# Fitting a helical minibinder to a group II intron maturase domain

How can a small protein cover exposed aromatic and aliphatic side chains while also accommodating the arginines around them? That is the problem posed by this mostly helical site on a group II intron maturase-specific domain-containing protein from Bacillota.

Target sequence: MNRYITGWVGYFRIAAAKSHCETLDQWIRRRLRMCLWKQWKRVRTRYRELRALGVPEHFVHMMANSRRGPWEMSRNLNNALDTRYFQAQGLVSMLECYLAFR

The starting minibinder has 78 residues and meets the target with two helices: SPSRAEKRERLLNNFLKQRKMFKEDAADFEEDVEELEESGELSEEEEKEIEEIKEFFAKVGKAFKSFGEILKEDFAND

This is the structural model for those sequences.
Amino acid sequence: MNRYITGWVGYFRIAAAKSHCETLDQWIRRRLRMCLWKQWKRVRTRYRELRALGVPEHFVHMMANSRRGPWEMSRNLNNALDTRYFQAQGLVSMLECYLAFR
Amino acid sequence: SPSRAEKRERLLNNFLKQRKMFKEDAADFEEDVEELEESGELSEEEEKEIEEIKEFFAKVGKAFKSFGEILKEDFAND
Repeated sequence: MNRYITGWVGYFRIAAAKSHCETLDQWIRRRLRMCLWKQWKRVRTRYRELRALGVPEHFVHMMANSRRGPWEMSRNLNNALDTRYFQAQGLVSMLECYLAFR
Repeated sequence: SPSRAEKRERLLNNFLKQRKMFKEDAADFEEDVEELEESGELSEEEEKEIEEIKEFFAKVGKAFKSFGEILKEDFAND
């Protein structure tokens, strides 16, 4: 009985930790997308960077000319500035850190 | 190779750094919202966007709190 209950608690702690780490990683990436969008102040710079990321041309036009704030654009940038992009930039994942500890 | 104590310290330091940045971002957002509300110029679409951002900050805040409790318990049991 006690080993079964302990196994259940251990499983739920790991699942909860994983879920929270994933949420934190999402926040970190979204924050960085906002920072990048703010750094790309000129429409010309936004065209260049979006094209370099492989964004389809009509989306490049729509995004580079958008008057929406960094928060809304962060959602639009999700596919172009994805997990793989940030990993290549050296971003440390909260989930990877936790799993390496455990 | 890193020891268990070194891995724990790296995890805690990264967590604390991200929590600090989150608190700063949340405070900046609250200031921005306060200025916008005082202006009285918010559209219905802008009010919806503000609410979505509030919900995102609330979700992340819960994640920081919950994960912090998990780390506290894991370190106490080691």

All structures and effects here are computed rather than measured, with each effect judged by comparing predicted interfaces. Each design is made from, and compared with, the best so far, called the parent sequence. Mutations always refer to the binder.

## The ends and edges of the interface

Q: What happens with R4S+K7L+I70F, which alters both helices?

A: Predicted binding is greatly reduced. In the parent sequence, Arg4 grazes target Phe101, and Lys7 rests against target Ala100 and Phe101. Binder Ile70 lies on target Ala16 and Ala17, with a backbone hydrogen bond to Arg13. The mutant has no reliable predicted placement, and no single mutation can be blamed.

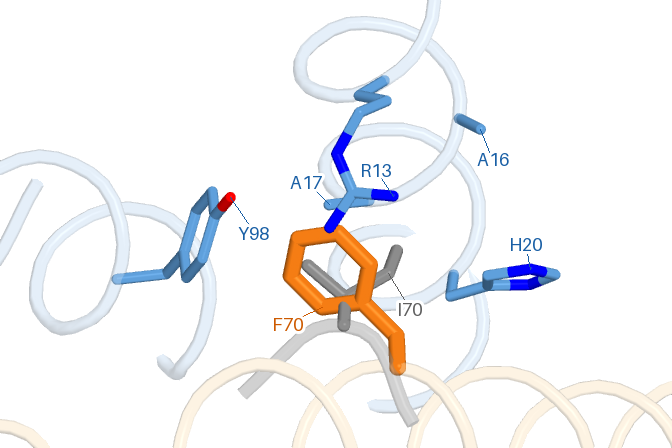
I70F near target Arg13, Ala16 and Ala17, with the old side chain gray, the new one orange and target residues blue. The close-ups each come from a single predicted structure, whose polar contacts are dashed; the description keeps to bonds found in a majority of the models.

Q: How does D25E, in helix 1, fare?

A: It sharply reduces predicted binding. Binder Asp25 touches target Trp27 and forms a salt bridge with target Arg31. Glutamate keeps the charge, yet no dependable complex emerges. Its extra methylene may put the carboxylate in an unsuitable place.

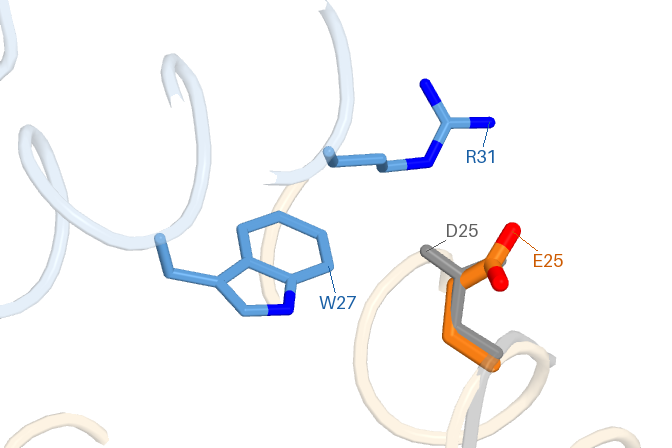
D25E overlaid on the parent's pose, beside target Trp27 and Arg31.

Q: What does E49M do in helix 2?

A: Predicted binding is strongly reduced. Binder Glu49 sits near the like charge of target Glu72, so a neutral replacement might be expected to ease repulsion. Instead the binder's position becomes uncertain, which the starting contacts do not explain.

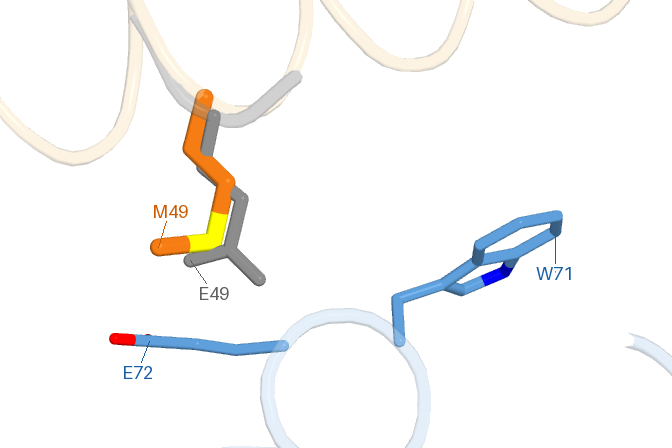
E49M overlaid on the parent's pose, near target Trp71 and Glu72.

Q: What follows from R8I, early in helix 1?

A: A large reduction in predicted binding follows. Binder Arg8 lies against target Phe101, while the mutant finds no convincing placement. A long, flexible side chain may cover this ring better than a short, branched one.

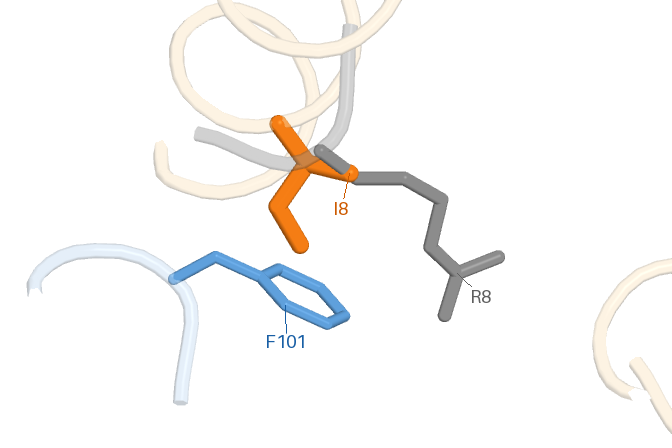
R8I superimposed on the parent's pose, next to target Phe101.

Q: D25V+D74L+D78L makes three acidic positions hydrophobic. What is the effect?

A: Predicted binding is greatly reduced, and the complex is poorly defined. The mutations remove Asp25's salt bridge to target Arg31, along with Asp74's bridges to target Arg13 and Arg102 and its hydrogen bond to target Tyr98. The binder's terminal Asp78 only brushes target Phe101. Lost charge pairing is a plausible cause, but the contributions cannot be separated.

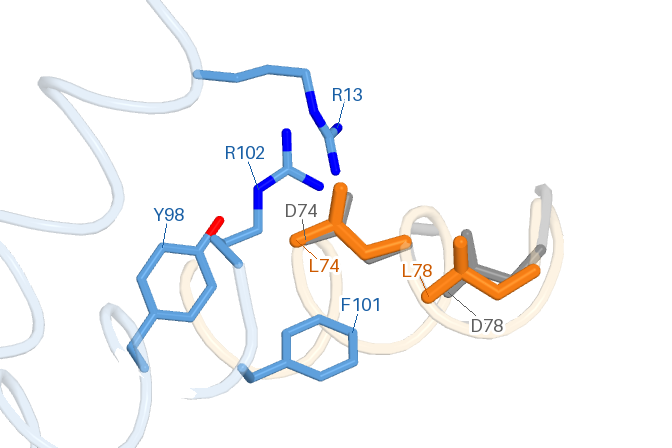
D74L and D78L overlaid on the parent's pose, with target Arg13, Tyr98, Phe101 and Arg102.

## The surface from target Trp27 to Phe101

Q: How does N14K, midway along helix 1, affect the design?

A: It reduces predicted binding severely. Binder Asn14 contacts target Met94, and with lysine the binder cannot be placed reliably. A charge is probably unwelcome beside this nonpolar side chain.

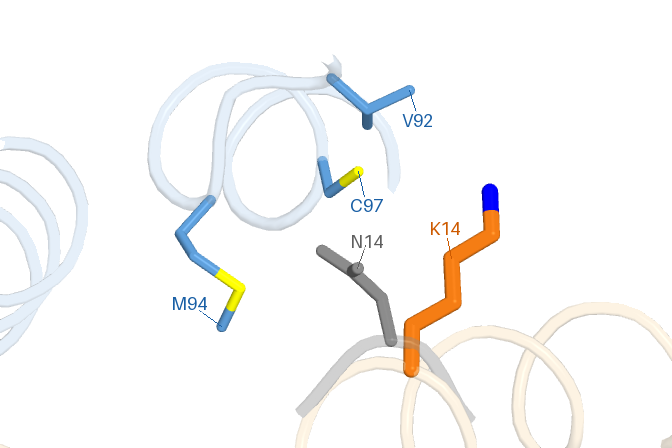
N14K superimposed on the parent's pose, near target Val92, Met94 and Cys97.

Q: What comes of L11A in the same helix?

A: Predicted binding is much reduced, with no clear bound arrangement. Binder Leu11 nestles against target Cys97, Tyr98 and Phe101, and alanine is probably too short to cover them. The starting design remains the parent sequence.

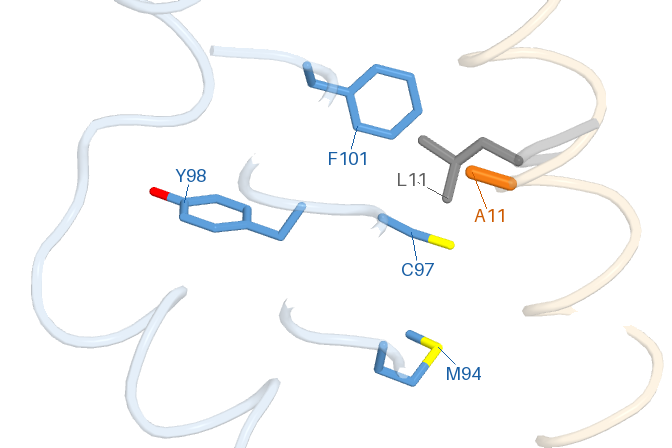
L11A among target Met94, Cys97, Tyr98 and Phe101.

Q: F22Y adds a hydroxyl to a ring in helix 1. What is the result?

A: Predicted binding is greatly improved. Either ring rests on target Trp27, but elsewhere binder Asp25 gains contact with target Trp71, and binder Glu49 with target Glu72. The hydroxyl may subtly change how the helices settle, although it shows no hydrogen bond to the target. F22Y is carried forward.

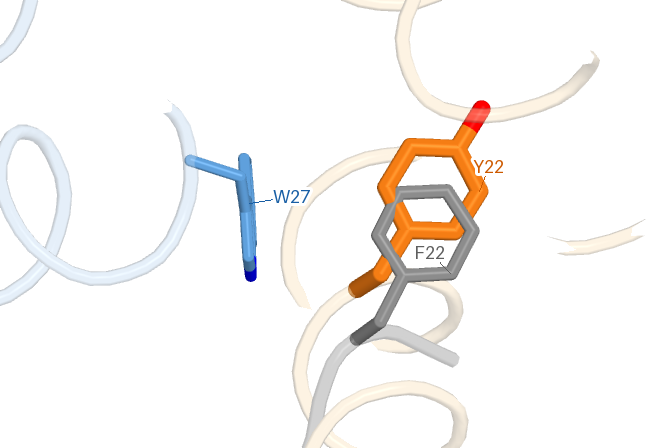
F22Y beside target Trp27.

Q: What does the neighboring mutation M21A do?

A: It leaves predicted binding essentially unchanged. In the new parent sequence, Met21 touches target Arg31, while alanine touches both that residue and target Trp27. The long side chain therefore seems dispensable, but the mutation is not adopted.

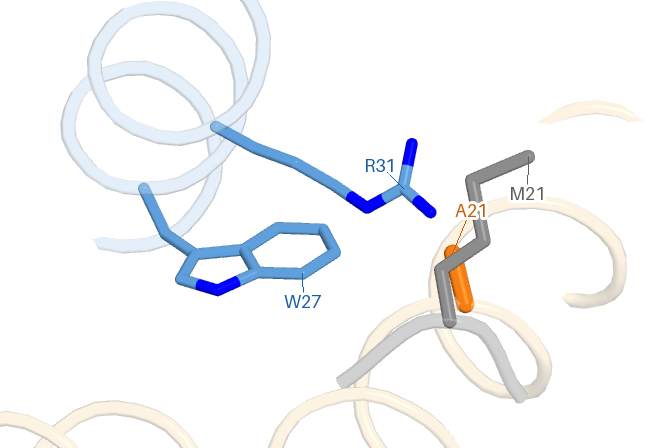
M21A near target Trp27 and Arg31.

Q: How does F67A, in helix 2, fare?

A: Predicted binding is drastically reduced. Binder Phe67 sits among target Ala17, His20, Cys21, Leu24, Met94 and Tyr98. Alanine presumably leaves a cavity in this largely hydrophobic pocket, and no trustworthy complex is predicted.

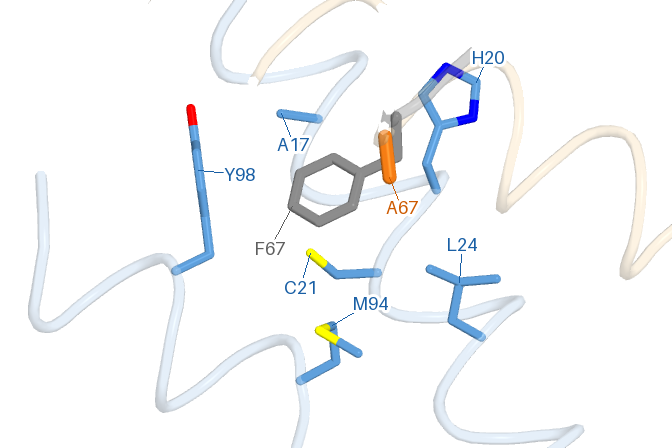
F67A overlaid on the parent's pose, among target Ala17, His20, Cys21, Leu24, Met94 and Tyr98.

Q: What happens with N14Y in helix 1?

A: Predicted binding is improved. Where asparagine touches only target Met94, tyrosine also reaches Ile28, Ser93 and Cys97 and hydrogen-bonds to the backbone of target Val92. An uncharged ring with a polar tip appears to suit this meeting of nonpolar surface and loop backbone. Elsewhere, binder Ile70 gains contact with target Ala16 and loses its backbone hydrogen bond to target Arg13. N14Y joins F22Y in the parent sequence.

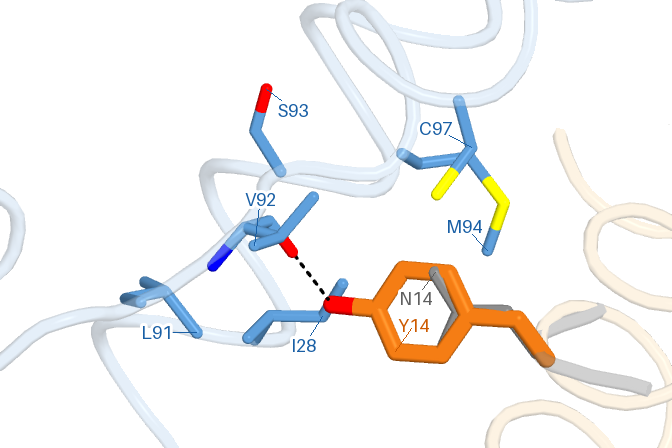
N14Y with target Ile28, Val92, Ser93, Met94 and Cys97.

## The target's tryptophans and nearby arginines

Q: What is the combined effect of Y22F+D25E+E52K?

A: Together they greatly reduce predicted binding. Binder Phe22 still meets target Trp27, but Glu25 merely skims target Met34, giving up aspartate's contacts with target Trp27 and Trp71 and its bridge to Arg31. Binder Lys52 has no lasting contact, whereas Glu52 pairs with target Arg30 and Arg75. Binder Tyr14 also loses some packing, and Glu49 loses a bridge to target Arg68. Any of the mutations could contribute.

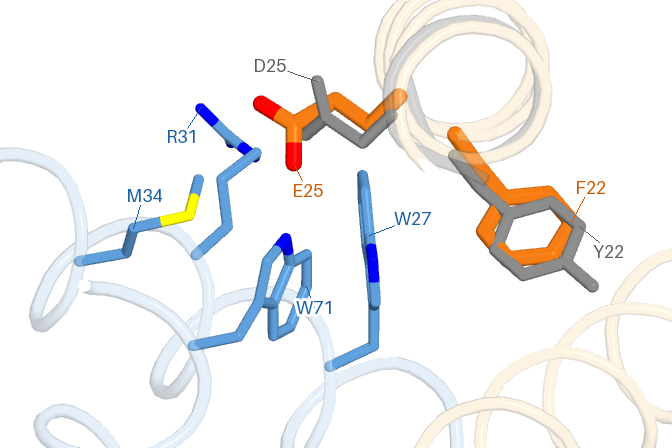
D25E and Y22F near target Trp27, Arg31, Met34 and Trp71.

Q: What does E52Q, in helix 2, do on its own?

A: Predicted binding is reduced. Glutamine hydrogen-bonds to target Arg75 but cannot reproduce glutamate's salt bridges to target Arg30 and Arg75. A hydrogen bond from binder Lys59 to target Gln26 also disappears. Since the side chains are similar in size, the negative charge probably matters.

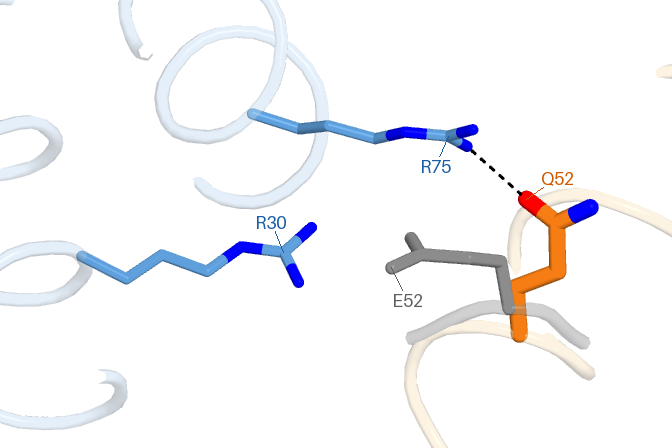
E52Q beside target Arg30 and Arg75.

Q: F57Y adds a hydroxyl to a ring in helix 2. What is the result?

A: This reduces predicted binding. Binder Phe57 touches target Trp27 and Trp71, whereas tyrosine keeps only Trp71. Surrounding polar contacts are reshuffled: binder Asp25, for example, trades its bridge to target Arg31 for a hydrogen bond to target Trp27. The space by these tryptophans may favor a wholly nonpolar ring at this position.

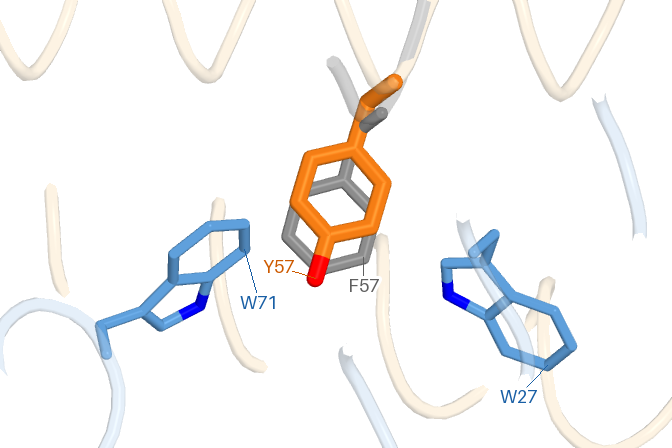
F57Y with target Trp27 and Trp71.

Q: How does A58E, one position along, affect the design?

A: Predicted binding stays about the same. Neither alanine nor glutamate makes persistent contact with the target, which probably explains the tolerance. The parent sequence keeps Ala58.

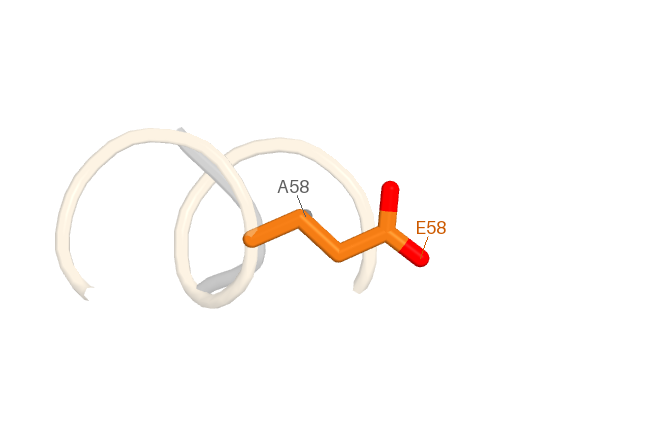
A58E, with no target residue close enough to be drawn.

Q: What comes of D25Y+I53R+A63S, spread over both helices?

A: The combination improves predicted binding. Binder Tyr25 gives up aspartate's salt bridge and its contact with target Trp71, and lies against target Trp27, Arg31 and Met34. Arg53 keeps isoleucine's contact with target Trp71 but not Glu72. Ser63 retains alanine's packing on target His20, Thr23 and Leu24 and adds a hydrogen bond to that histidine.

Elsewhere, new hydrogen bonds link binder Gln18 to target Arg31, and binder Glu49 and Glu52 to target Trp71, although Glu49 loses its bridge to target Arg68. Aromatic packing and hydrogen bonding may outweigh the lost charge pairs, but no mutation can be credited alone. All three are carried forward.

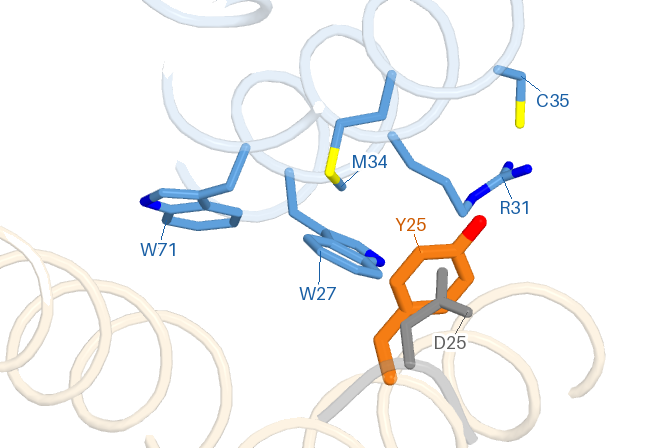
D25Y among target Trp27, Arg31, Met34, Cys35 and Trp71.

## The aromatic flanks at target Phe101 and Trp71

Q: How does L11M, in helix 1, fare?

A: Predicted binding is effectively unchanged. Methionine covers target Cys97, Tyr98 and Phe101 as leucine does, with a mix of contacts gained and lost elsewhere. Taken with L11A, this suggests that hydrophobic bulk matters more than exact shape. Leu11 stays in the parent sequence.

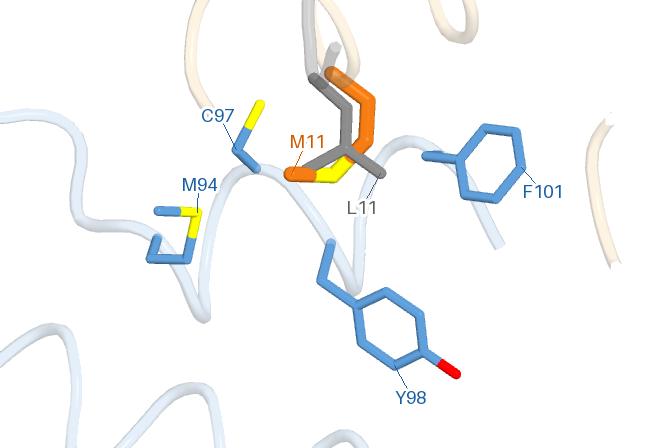
L11M among target Met94, Cys97, Tyr98 and Phe101.

Q: What happens with R53Y in helix 2?

A: Predicted binding is reduced. Tyrosine keeps the contact with target Trp71 and adds a hydrogen bond to its backbone. However, binder Glu49 and Glu52 lose their hydrogen bonds to that tryptophan, and Glu52 loses its bridge to target Arg30. The ring seems to cost its neighbors more than it contributes, and the mutation is dropped.

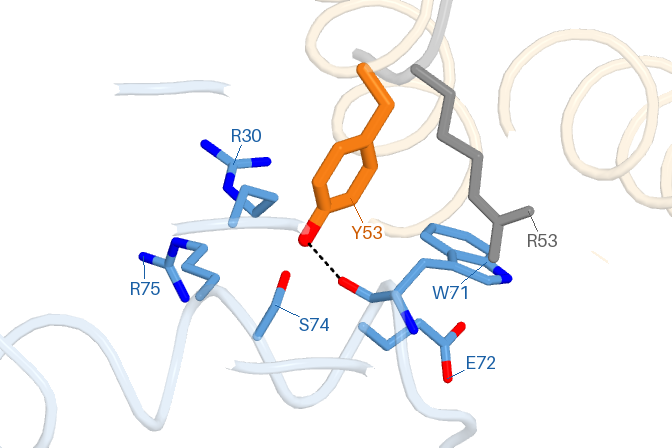
R53Y near target Arg30, Trp71, Glu72 and Arg75.

## The whole interface

The best design is N14Y+F22Y+D25Y+I53R+A63S. Its interface is modelled with confidence, and predicted binding is greatly improved over the start.

Final sequence: SPSRAEKRERLLNYFLKQRKMYKEYAADFEEDVEELEESGELSEEEEKEIEERKEFFAKVGKSFKSFGEILKEDFAND

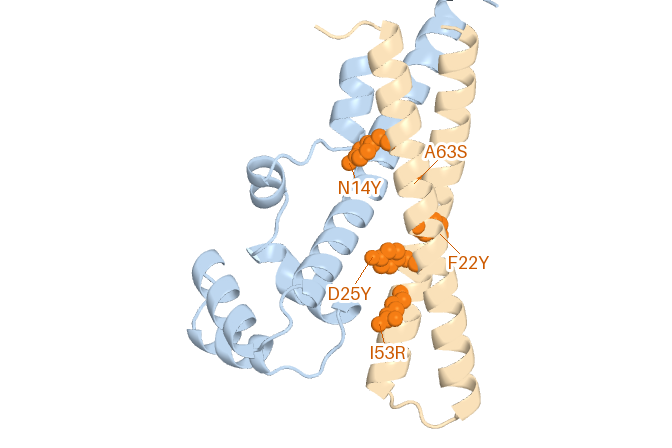
The final complex, with the target pale blue, the binder pale orange and side chains that differ from the start as orange spheres.

The predictions favor a binder with substantial hydrophobic anchors: Phe67 in the pocket around target Leu24, Met94 and Tyr98, leucine or methionine at binder position 11, and Phe57 against the target's tryptophans. They favor tyrosine at binder position 22, beside target Trp27, and at 14, where it combines packing with a backbone hydrogen bond.

Around these anchors, they favor acids facing target arginines, most clearly binder Glu52 and, on less direct evidence, Asp74. Binder Arg8 and Glu49 are worth keeping, though each is compared with only one alternative. Tyr25, Arg53 and Ser63 are favored as a set, while positions 21 and 58 tolerate the replacements tried.

The binder changes to avoid, according to the predictions, are alanine at 11 or 67, lysine at 14, glutamate at 25, loss of the negative charge at 52, and tyrosine at 53 or 57.